# Reviewing edits to a minibinder against an Alteromonadales STAS/SEC14 protein

This site on the STAS/SEC14 domain-containing protein from Alteromonadales asks a binder to handle several kinds of chemistry at once. A loop presents exposed backbone beside a leucine and a proline, a neighbouring helix mixes aliphatic and amide side chains, and lysines and glutamates line the edges. The problem is to cover the nonpolar surface without stranding the polar groups that run through it.

Target sequence: MDSHGKISFTWKKDVFELIVEDEFNEEGIDVNVPLLKQSVLNKAPKNWKRIEMWDQKVLGSPETIKKCQSIWNWFTIKGCTKTAFVVSNNIQVQVLEKYADKNSGIFLDIEKAYKWLQE

Starting binder: MRRPRYSDEELRRRFSAELRTLALNFFELKIAQLEAEGGEEGERRARWYRRLYPEYVREFLREKREELEAAQ

Predicted starting complex, target first:
């Protein structure tokens, strides 16, 4: 099966910024996630924060999302203390309310997300 | 040990308003949009969302069953 979904990333000081695009299958997670993990292992400070900007297409099966939970837990183990999700639609809110951990916030407004990350 | 059981049909009926919000507010509109766009890509994505929707329903029903059993 062909992979779907794309994650671009950069570091801004102690914030790992992810741009997440398109529908995801499990193959898409498998292609993108090793690059994220490598960046964390190479560049993350002891404690850091993450912001994920999801475009309107971002969605996966419940099984694909449970795979993402494992990856989000790995980020926490590696020092991620807060995560802001900037979302584009109501189904994305429902998914994150169900699967995201307690150190996460869900936002429609990117400026509010960045402000919350600094608190 | 007592285990009240709820069929999928009973759960669908009992939680129909929540399911309608899930189905009508996203999956039906997205599929219609993709089918209207047409072409090979539009049809491929529409099929993907048609396959995905039952997975969300199954997960929803599983969770509602667990909630009802936990309240026993």
């Amino acid at each position: 099966m062909d992979s779907h979904g794309k994650i671009s990333f950069t570091w801004k000081k102690d914030v790992f910024e992810l741009i997440v695009e398109d529908e995801f299958n499990e193959e898409g997670i498998d292609v993108n996630v090793p690059l994220l993990k490598q960046s964390v292992l190479n560049k993350a400070p002891k404690n850091w924060k993450r912001i994920e900007m999801w475009d309107q297409k971002v969605l996966g099966s419940p099984e694909t999302i449970k795979k993402c939970q494992s990856i989000w837990n790995w980020f926490t183990i590696k020092g991620c203390t807060k995560t802001a999700f900037v979302v584009s639609n109501n189904i994305q809110v429902q998914v994150l309310e169900k699967y995201a951990d307690k150190n996460s916030g869900i936002f429609l407004d990117i400026e509010k997300a960045y402000k919350w990350l600094q608190e | 040990m007592r285990r009240p059981r709820y069929s999928d049909e009973e759960l669908r009926r009992r939680f129909s308003a929540e399911l309608r919000t899930l189905a009508l507010n996203f999956f039906e509109l997205k599929i219609a949009q993709l089918e209207a766009e047409g072409g090979e890509e539009g049809e491929r994505r529409a099929r993907w969302y048609r396959r995905l929707y039952p997975e969300y329903v199954r997960e929803f029903l599983r969770e509602k069953r667990e909630e009802l059993e936990a309240a026993q």

All structures and binding effects described here are computed, and none has been measured.

In the starting model, the binder's third helix lies along target L59, G60, S61 and P62, while its second helix reaches target L59 and I91. Salt bridges form with target E23, K66 and K98. Each mutant is made from the incumbent, the best design so far, and is compared with it.

## L22T

Binder L22, in a loop, only grazes target Q94. With threonine in its place, the mutant is predicted to bind better than the starting design. T22 lightly brushes target I91 and Q94, which does little to explain the gain, though a small polar side chain may suit a spot with so little to bury. L22T is carried forward.

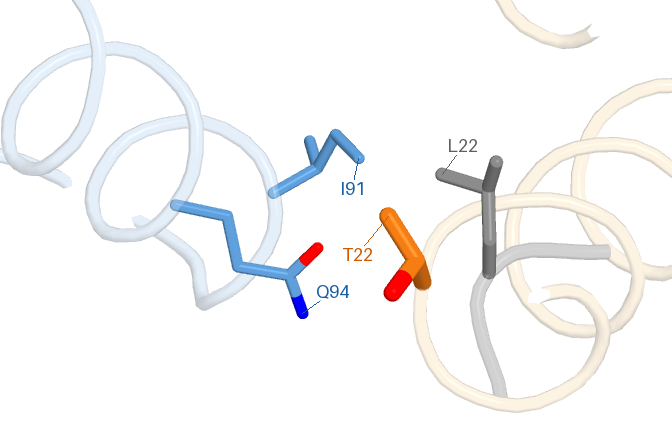
L22T beside target I91 and Q94, with the old side chain gray, the new one orange and target residues blue. Dashes in these pictures mark polar contacts in a single prediction; the text goes by what most predictions agree on, which may be fewer bonds.

## R45Q

Binder R45, on helix 3, forms a salt bridge with target E23 and lies against the similarly charged target K57. There is reason to expect that R45Q makes binding neither stronger nor weaker. Glutamine touches only K57, and binder K30 gains a hydrogen bond to target Q56. Losing an attraction and a repulsion together may balance out. The incumbent stays.

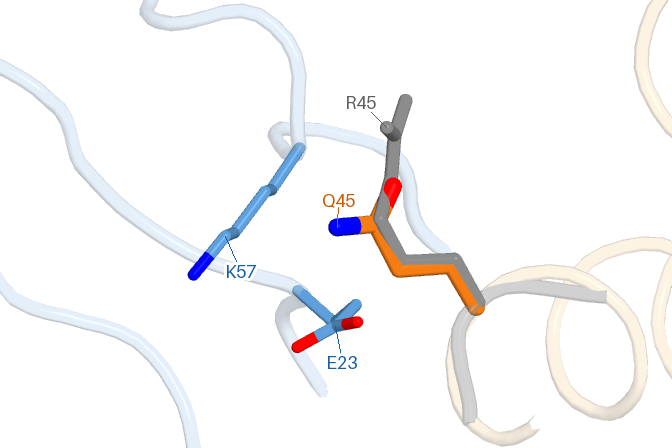
R45Q with target E23 and K57, the old binder laid onto the new pose.

## F26I

Binder F26, on helix 2, rests against target I91. Prediction places F26I level with the incumbent. Isoleucine meets the same residue, suggesting that this contact does not need an aromatic ring. F26 is retained.

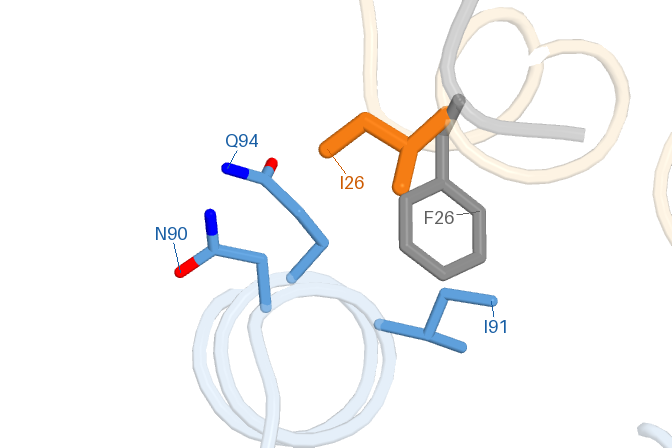
F26I with target N90, I91 and Q94, the old binder laid onto the new pose.

## L19M and E55L

Binder L19, on helix 1, has no consistent target contact, while E55, on helix 3, leans on target P62. For this double mutant versus the incumbent, the prediction is better binding. M19 still lacks a steady partner, and L55 covers P62. Elsewhere, binder F26 gains target N90 and Q94, and binder R45 loses its salt bridge. Leucine plausibly suits the nonpolar proline ring better than glutamate does, but neither edit is tested alone. Both are carried forward.

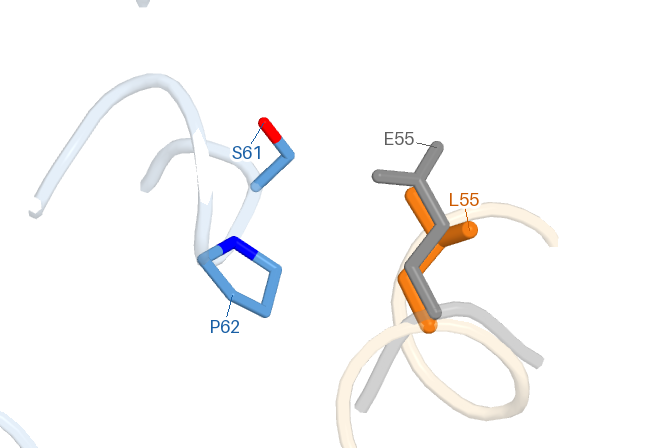
E55L beside target S61 and P62.

## Y56W

Binder Y56, on helix 3, hydrogen-bonds to the backbone of target G60 and contacts target S61, P62, I65 and V95. Y56W can be expected to leave binding about where it is. Tryptophan preserves these interactions and also reaches target Y99. Its ring NH apparently stands in for the tyrosine hydroxyl, with no evident benefit from the extra reach. Y56 stays.

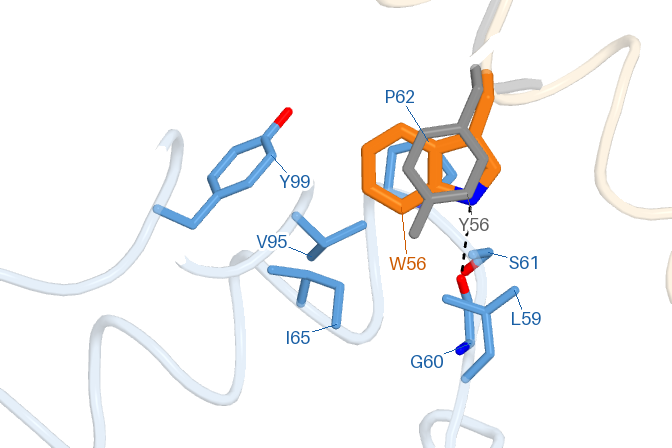
Y56W among target G60, S61, P62, I65, V95 and Y99.

## F26W

Binder F26 now spans target N90, I91 and Q94. The computed comparison puts F26W alongside the incumbent. Tryptophan holds only I91, which binder K30 and Y49 no longer touch, while binder A23 gains a backbone hydrogen bond with target Q94. The larger ring seems merely to trade contacts, and it is not adopted.

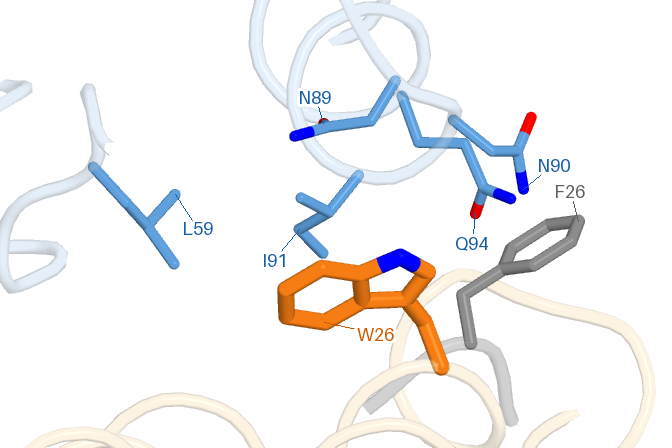
F26W near target L59, N89, N90, I91 and Q94.

## L52Q and E63Y

On helix 3, binder L52 covers target L59, G60 and S61, and binder E63 forms a salt bridge with target K98. Against the incumbent, this mutant is predicted to be far worse. No reliable bound arrangement emerges, so its contacts cannot be read. Losing the nonpolar cover, the charge pair or both could be responsible. Neither edit is kept.

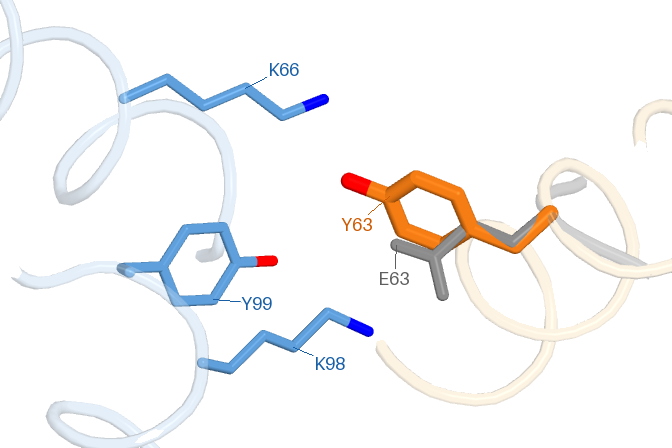
E63Y near target K66, K98 and Y99, the mutant laid onto the earlier design's pose.

## L55F

Binder L55 sits against target P62. There is reason to expect weaker binding from L55F. Phenylalanine still touches the proline, so no lost partner explains the decline. A broad, rigid ring may fit this spot less comfortably than leucine, which remains.

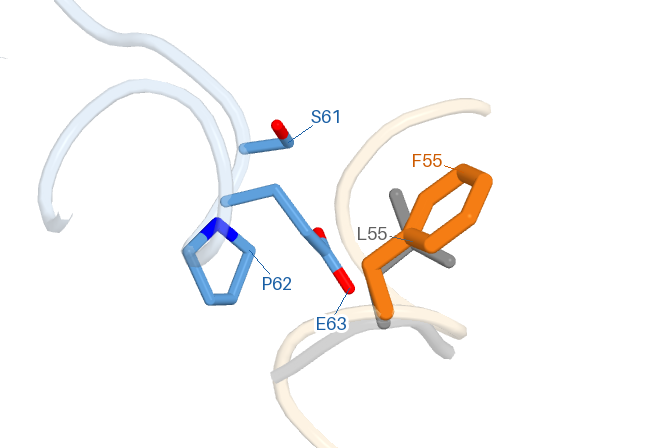
L55F beside target S61, P62 and E63.

## L55M

The same binder leucine over target P62 becomes methionine. Modelling places L55M level with the incumbent. Methionine contacts both target S61 and P62, and its flexible nonpolar chain probably provides much the same cover. The incumbent is unchanged.

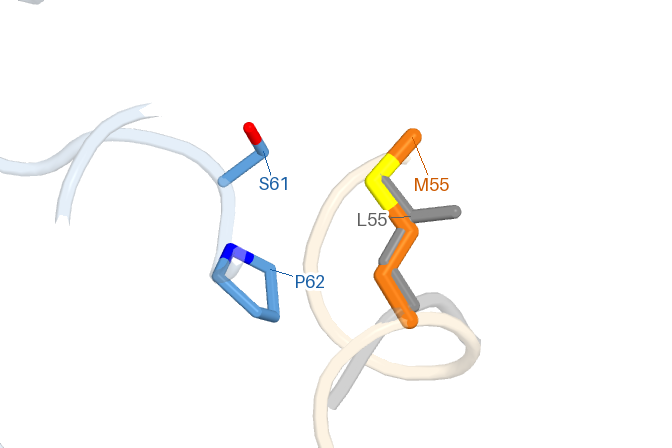
L55M beside target S61 and P62.

## L52N

Binder L52, lying across target L59, G60 and S61, becomes asparagine. The prediction relative to the incumbent is far worse binding. N52 only skims S61. Binder A23 and F26 also lose target Q94, and F26 loses target N90, although binder R45 regains its salt bridge with target E23. A short polar side chain probably cannot seat the helix on this loop, with effects that spread to helix 2. The edit is dropped.

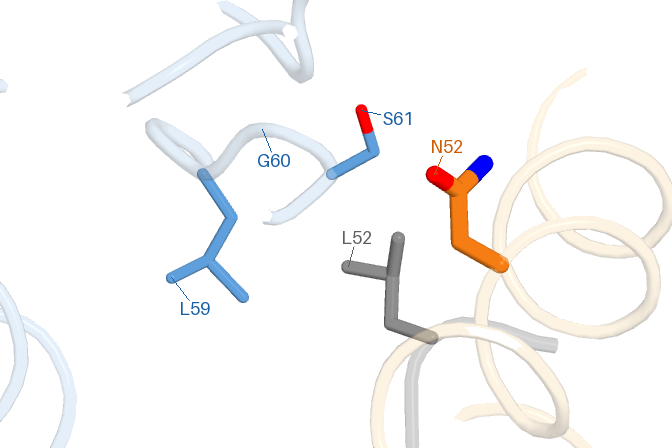
L52N against target L59, G60 and S61.

## R44Q and Y56Q

Binder R44, on helix 3, pairs with target E23 close to the positive target K57. Binder Y56 bonds to the target G60 backbone amid target S61, P62, I65 and V95. Changing both to glutamine is expected to make binding much weaker. The mutant cannot be placed on the target with confidence. Loss of the well-surrounded aromatic ring is a plausible cause, but it cannot be separated from loss of the arginine. Both edits are discarded.

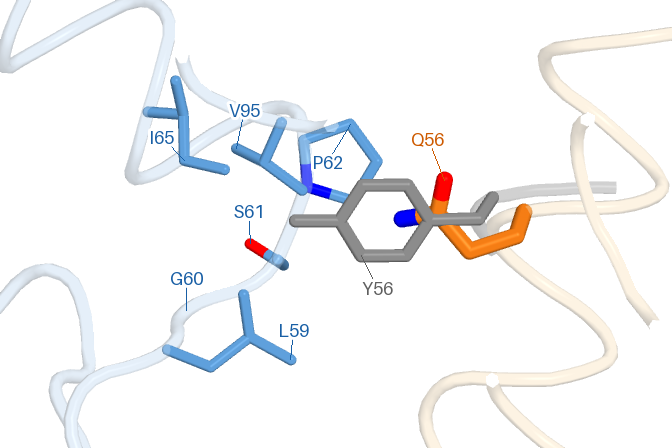
Y56Q near target G60, P62, I65 and V95, the mutant laid onto the earlier design's pose.

## L52S

Serine replaces binder L52 over target L59, G60 and S61. Prediction puts L52S below the incumbent. S52 makes only glancing contact with S61, the binder shifts, and binder A23 and F26 lose the same partners as with asparagine. Both results suggest a need for nonpolar bulk here, though the contacts do not explain why serine costs less. L52 stays.

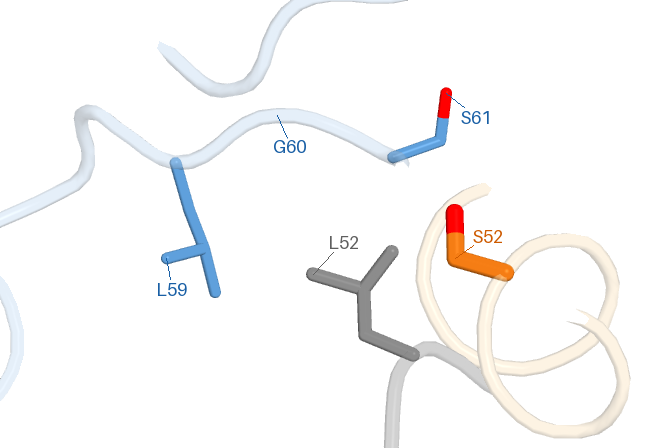
L52S against target L59, G60 and S61.

## R51K

Binder R51, on helix 3, has no lasting contact with the target. R51K and the incumbent are predicted to be equivalent. Lysine finds no steady partner either, and it keeps the positive charge, so the target probably sees little difference. The edit is not taken up.

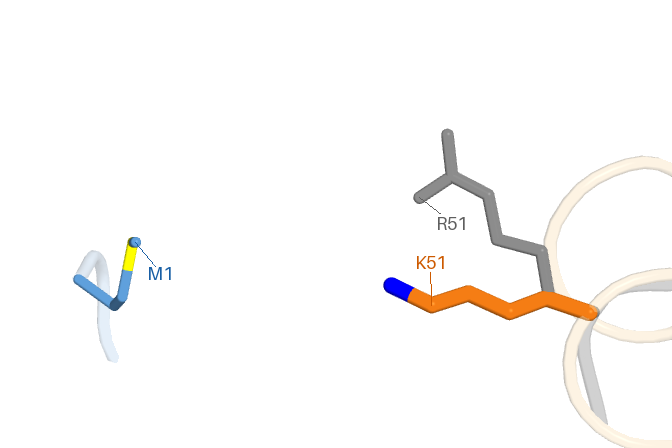
R51K with target M1.

## K30I and E41D

Binder K30, on helix 2, hydrogen-bonds to target Q56 and lies against target I91. Binder E41, on helix 3, forms a salt bridge with target K57. There is reason to expect that K30I with E41D weakens binding greatly. I30 touches target N89 and I91, but its side chain cannot hydrogen-bond, and the shorter D41 scarcely reaches K57. Either lost polar link could matter, and their shares are unresolved. The incumbent stands.

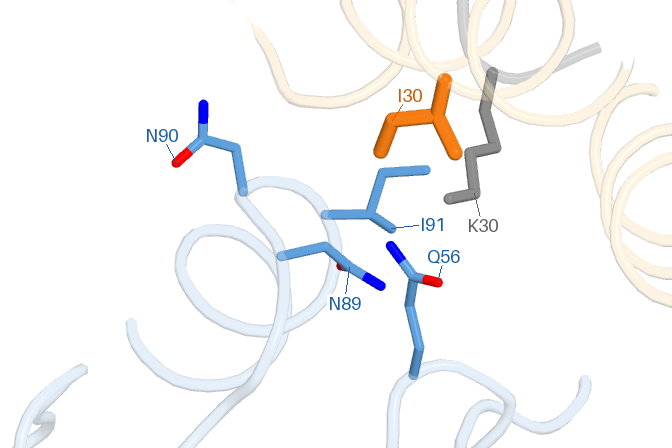
K30I among target Q56, N89, N90 and I91.

## Y56L and E59A

Binder Y56 supplies the hydrogen bond to target G60 and covers the surface around target P62. Binder E59, a turn along helix 3, also touches P62 and pairs with target K66. The computed result places this mutant far below the incumbent, with no dependable bound structure. Neither new side chain can make its predecessor's polar interaction, which may explain the loss without singling out either edit. Neither is kept.

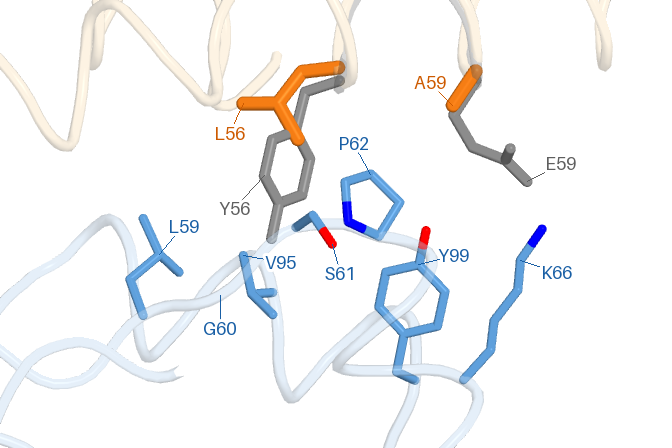
Y56L and E59A near target G60, P62, K66 and V95, the mutant laid onto the earlier design's pose.

## F26Y

This edit adds a hydroxyl to binder F26, which contacts target N90, I91 and Q94. Mutant versus incumbent, predicted binding is about equal. Tyrosine keeps the same partners, and the hydroxyl appears to add nothing useful. F26 remains.

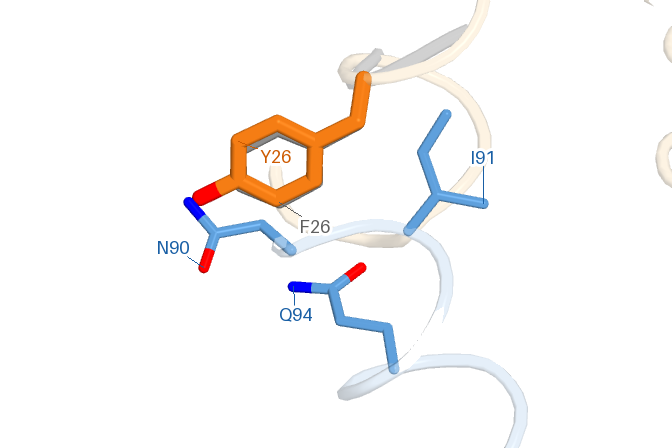
F26Y beside target N90, I91 and Q94.

## E59K

Binder E59 touches target P62 and bridges to target K66, while also lying near the negative target E63. E59K is expected to make binding far weaker. The model finds no convincing placement for the mutant. Reversing the charge probably turns attraction to K66 into repulsion, outweighing any benefit near the target's glutamate. E59 is retained.

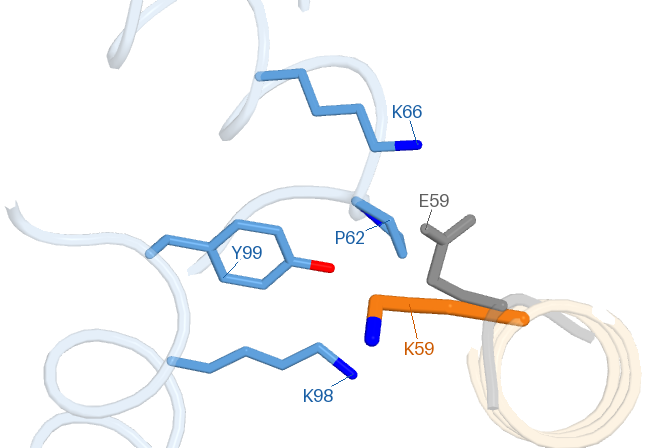
E59K near target P62, K66, K98 and Y99, the mutant laid onto the earlier design's pose.

## F27M

Binder F27, on helix 2, presses against target L59 and I91. Prediction places F27M far above the incumbent. Methionine keeps only I91, and binder A23 loses its contact with target Q94, so the contacts do not account for the gain. One possibility is that a slimmer, flexible side chain relieves crowding and lets the helices settle. F27M is carried forward.

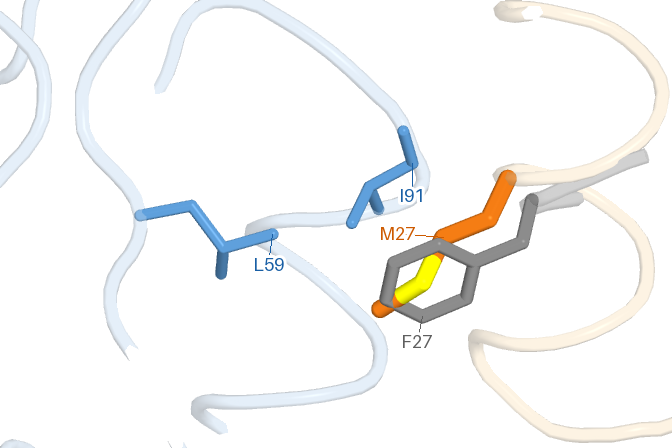
F27M beside target L59 and I91.

## L55V

Binder L55, still over target P62, is shortened to valine. Compared with the incumbent, the mutant is predicted to be worse. V55 continues to touch P62, but it may cover the ring less fully, and its branching next to the backbone is less favorable in a helix. L55 stays.

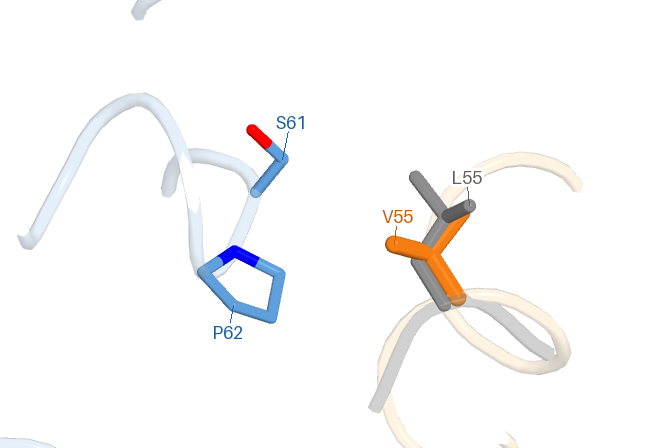
L55V beside target S61 and P62.

## L19M, L22T, F27M and E55L together

The best design overall carries these four edits. It is predicted to bind far better than the starting design, and its interface is modelled with confidence.

Its sequence: MRRPRYSDEELRRRFSAEMRTTALNFMELKIAQLEAEGGEEGERRARWYRRLYPLYVREFLREKREELEAAQ

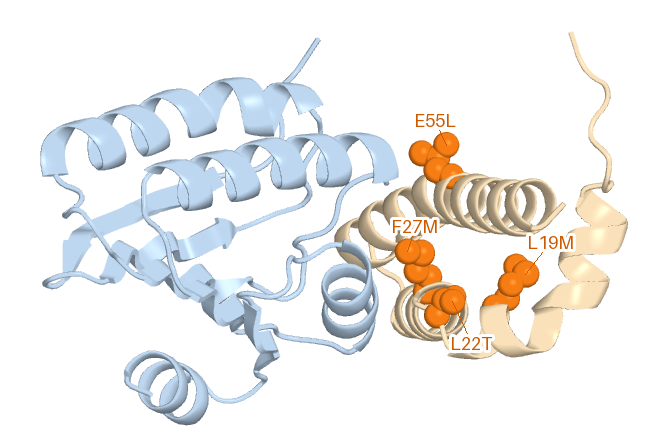
The whole final complex, with the target pale blue, the binder pale orange and side chains that differ from the start as orange spheres.

## What this target wants from a binder

The predictions favor a helix laid closely along target L59 to P62. At binder position 52 they favor leucine over small polar residues. At 56 they accept tyrosine or tryptophan, both aromatic and able to hydrogen-bond to the target G60 backbone. At 55, leucine or methionine suits target P62 better than phenylalanine or valine. Binder W48 and Y49 also contact this loop, but are untested.

On helix 2, facing target I91, the predictions strongly favor methionine over phenylalanine at binder position 27. Position 26 is tolerant, accepting phenylalanine, isoleucine, tryptophan or tyrosine. In the nearby binder loop, threonine is preferred to leucine at 22.

Around this centre, the favored design sets binder E41, E59 and E63 against target K57, K66 and K98 respectively. Only E59 is edited alone, and a positive charge there is a change to avoid. Paired edits also counsel caution about removing binder K30, E41, R44, E63 or the ring at 56, although their individual costs are unknown. Not every salt bridge is needed, as R45Q suggests, and extra contacts alone do not ensure stronger predicted binding.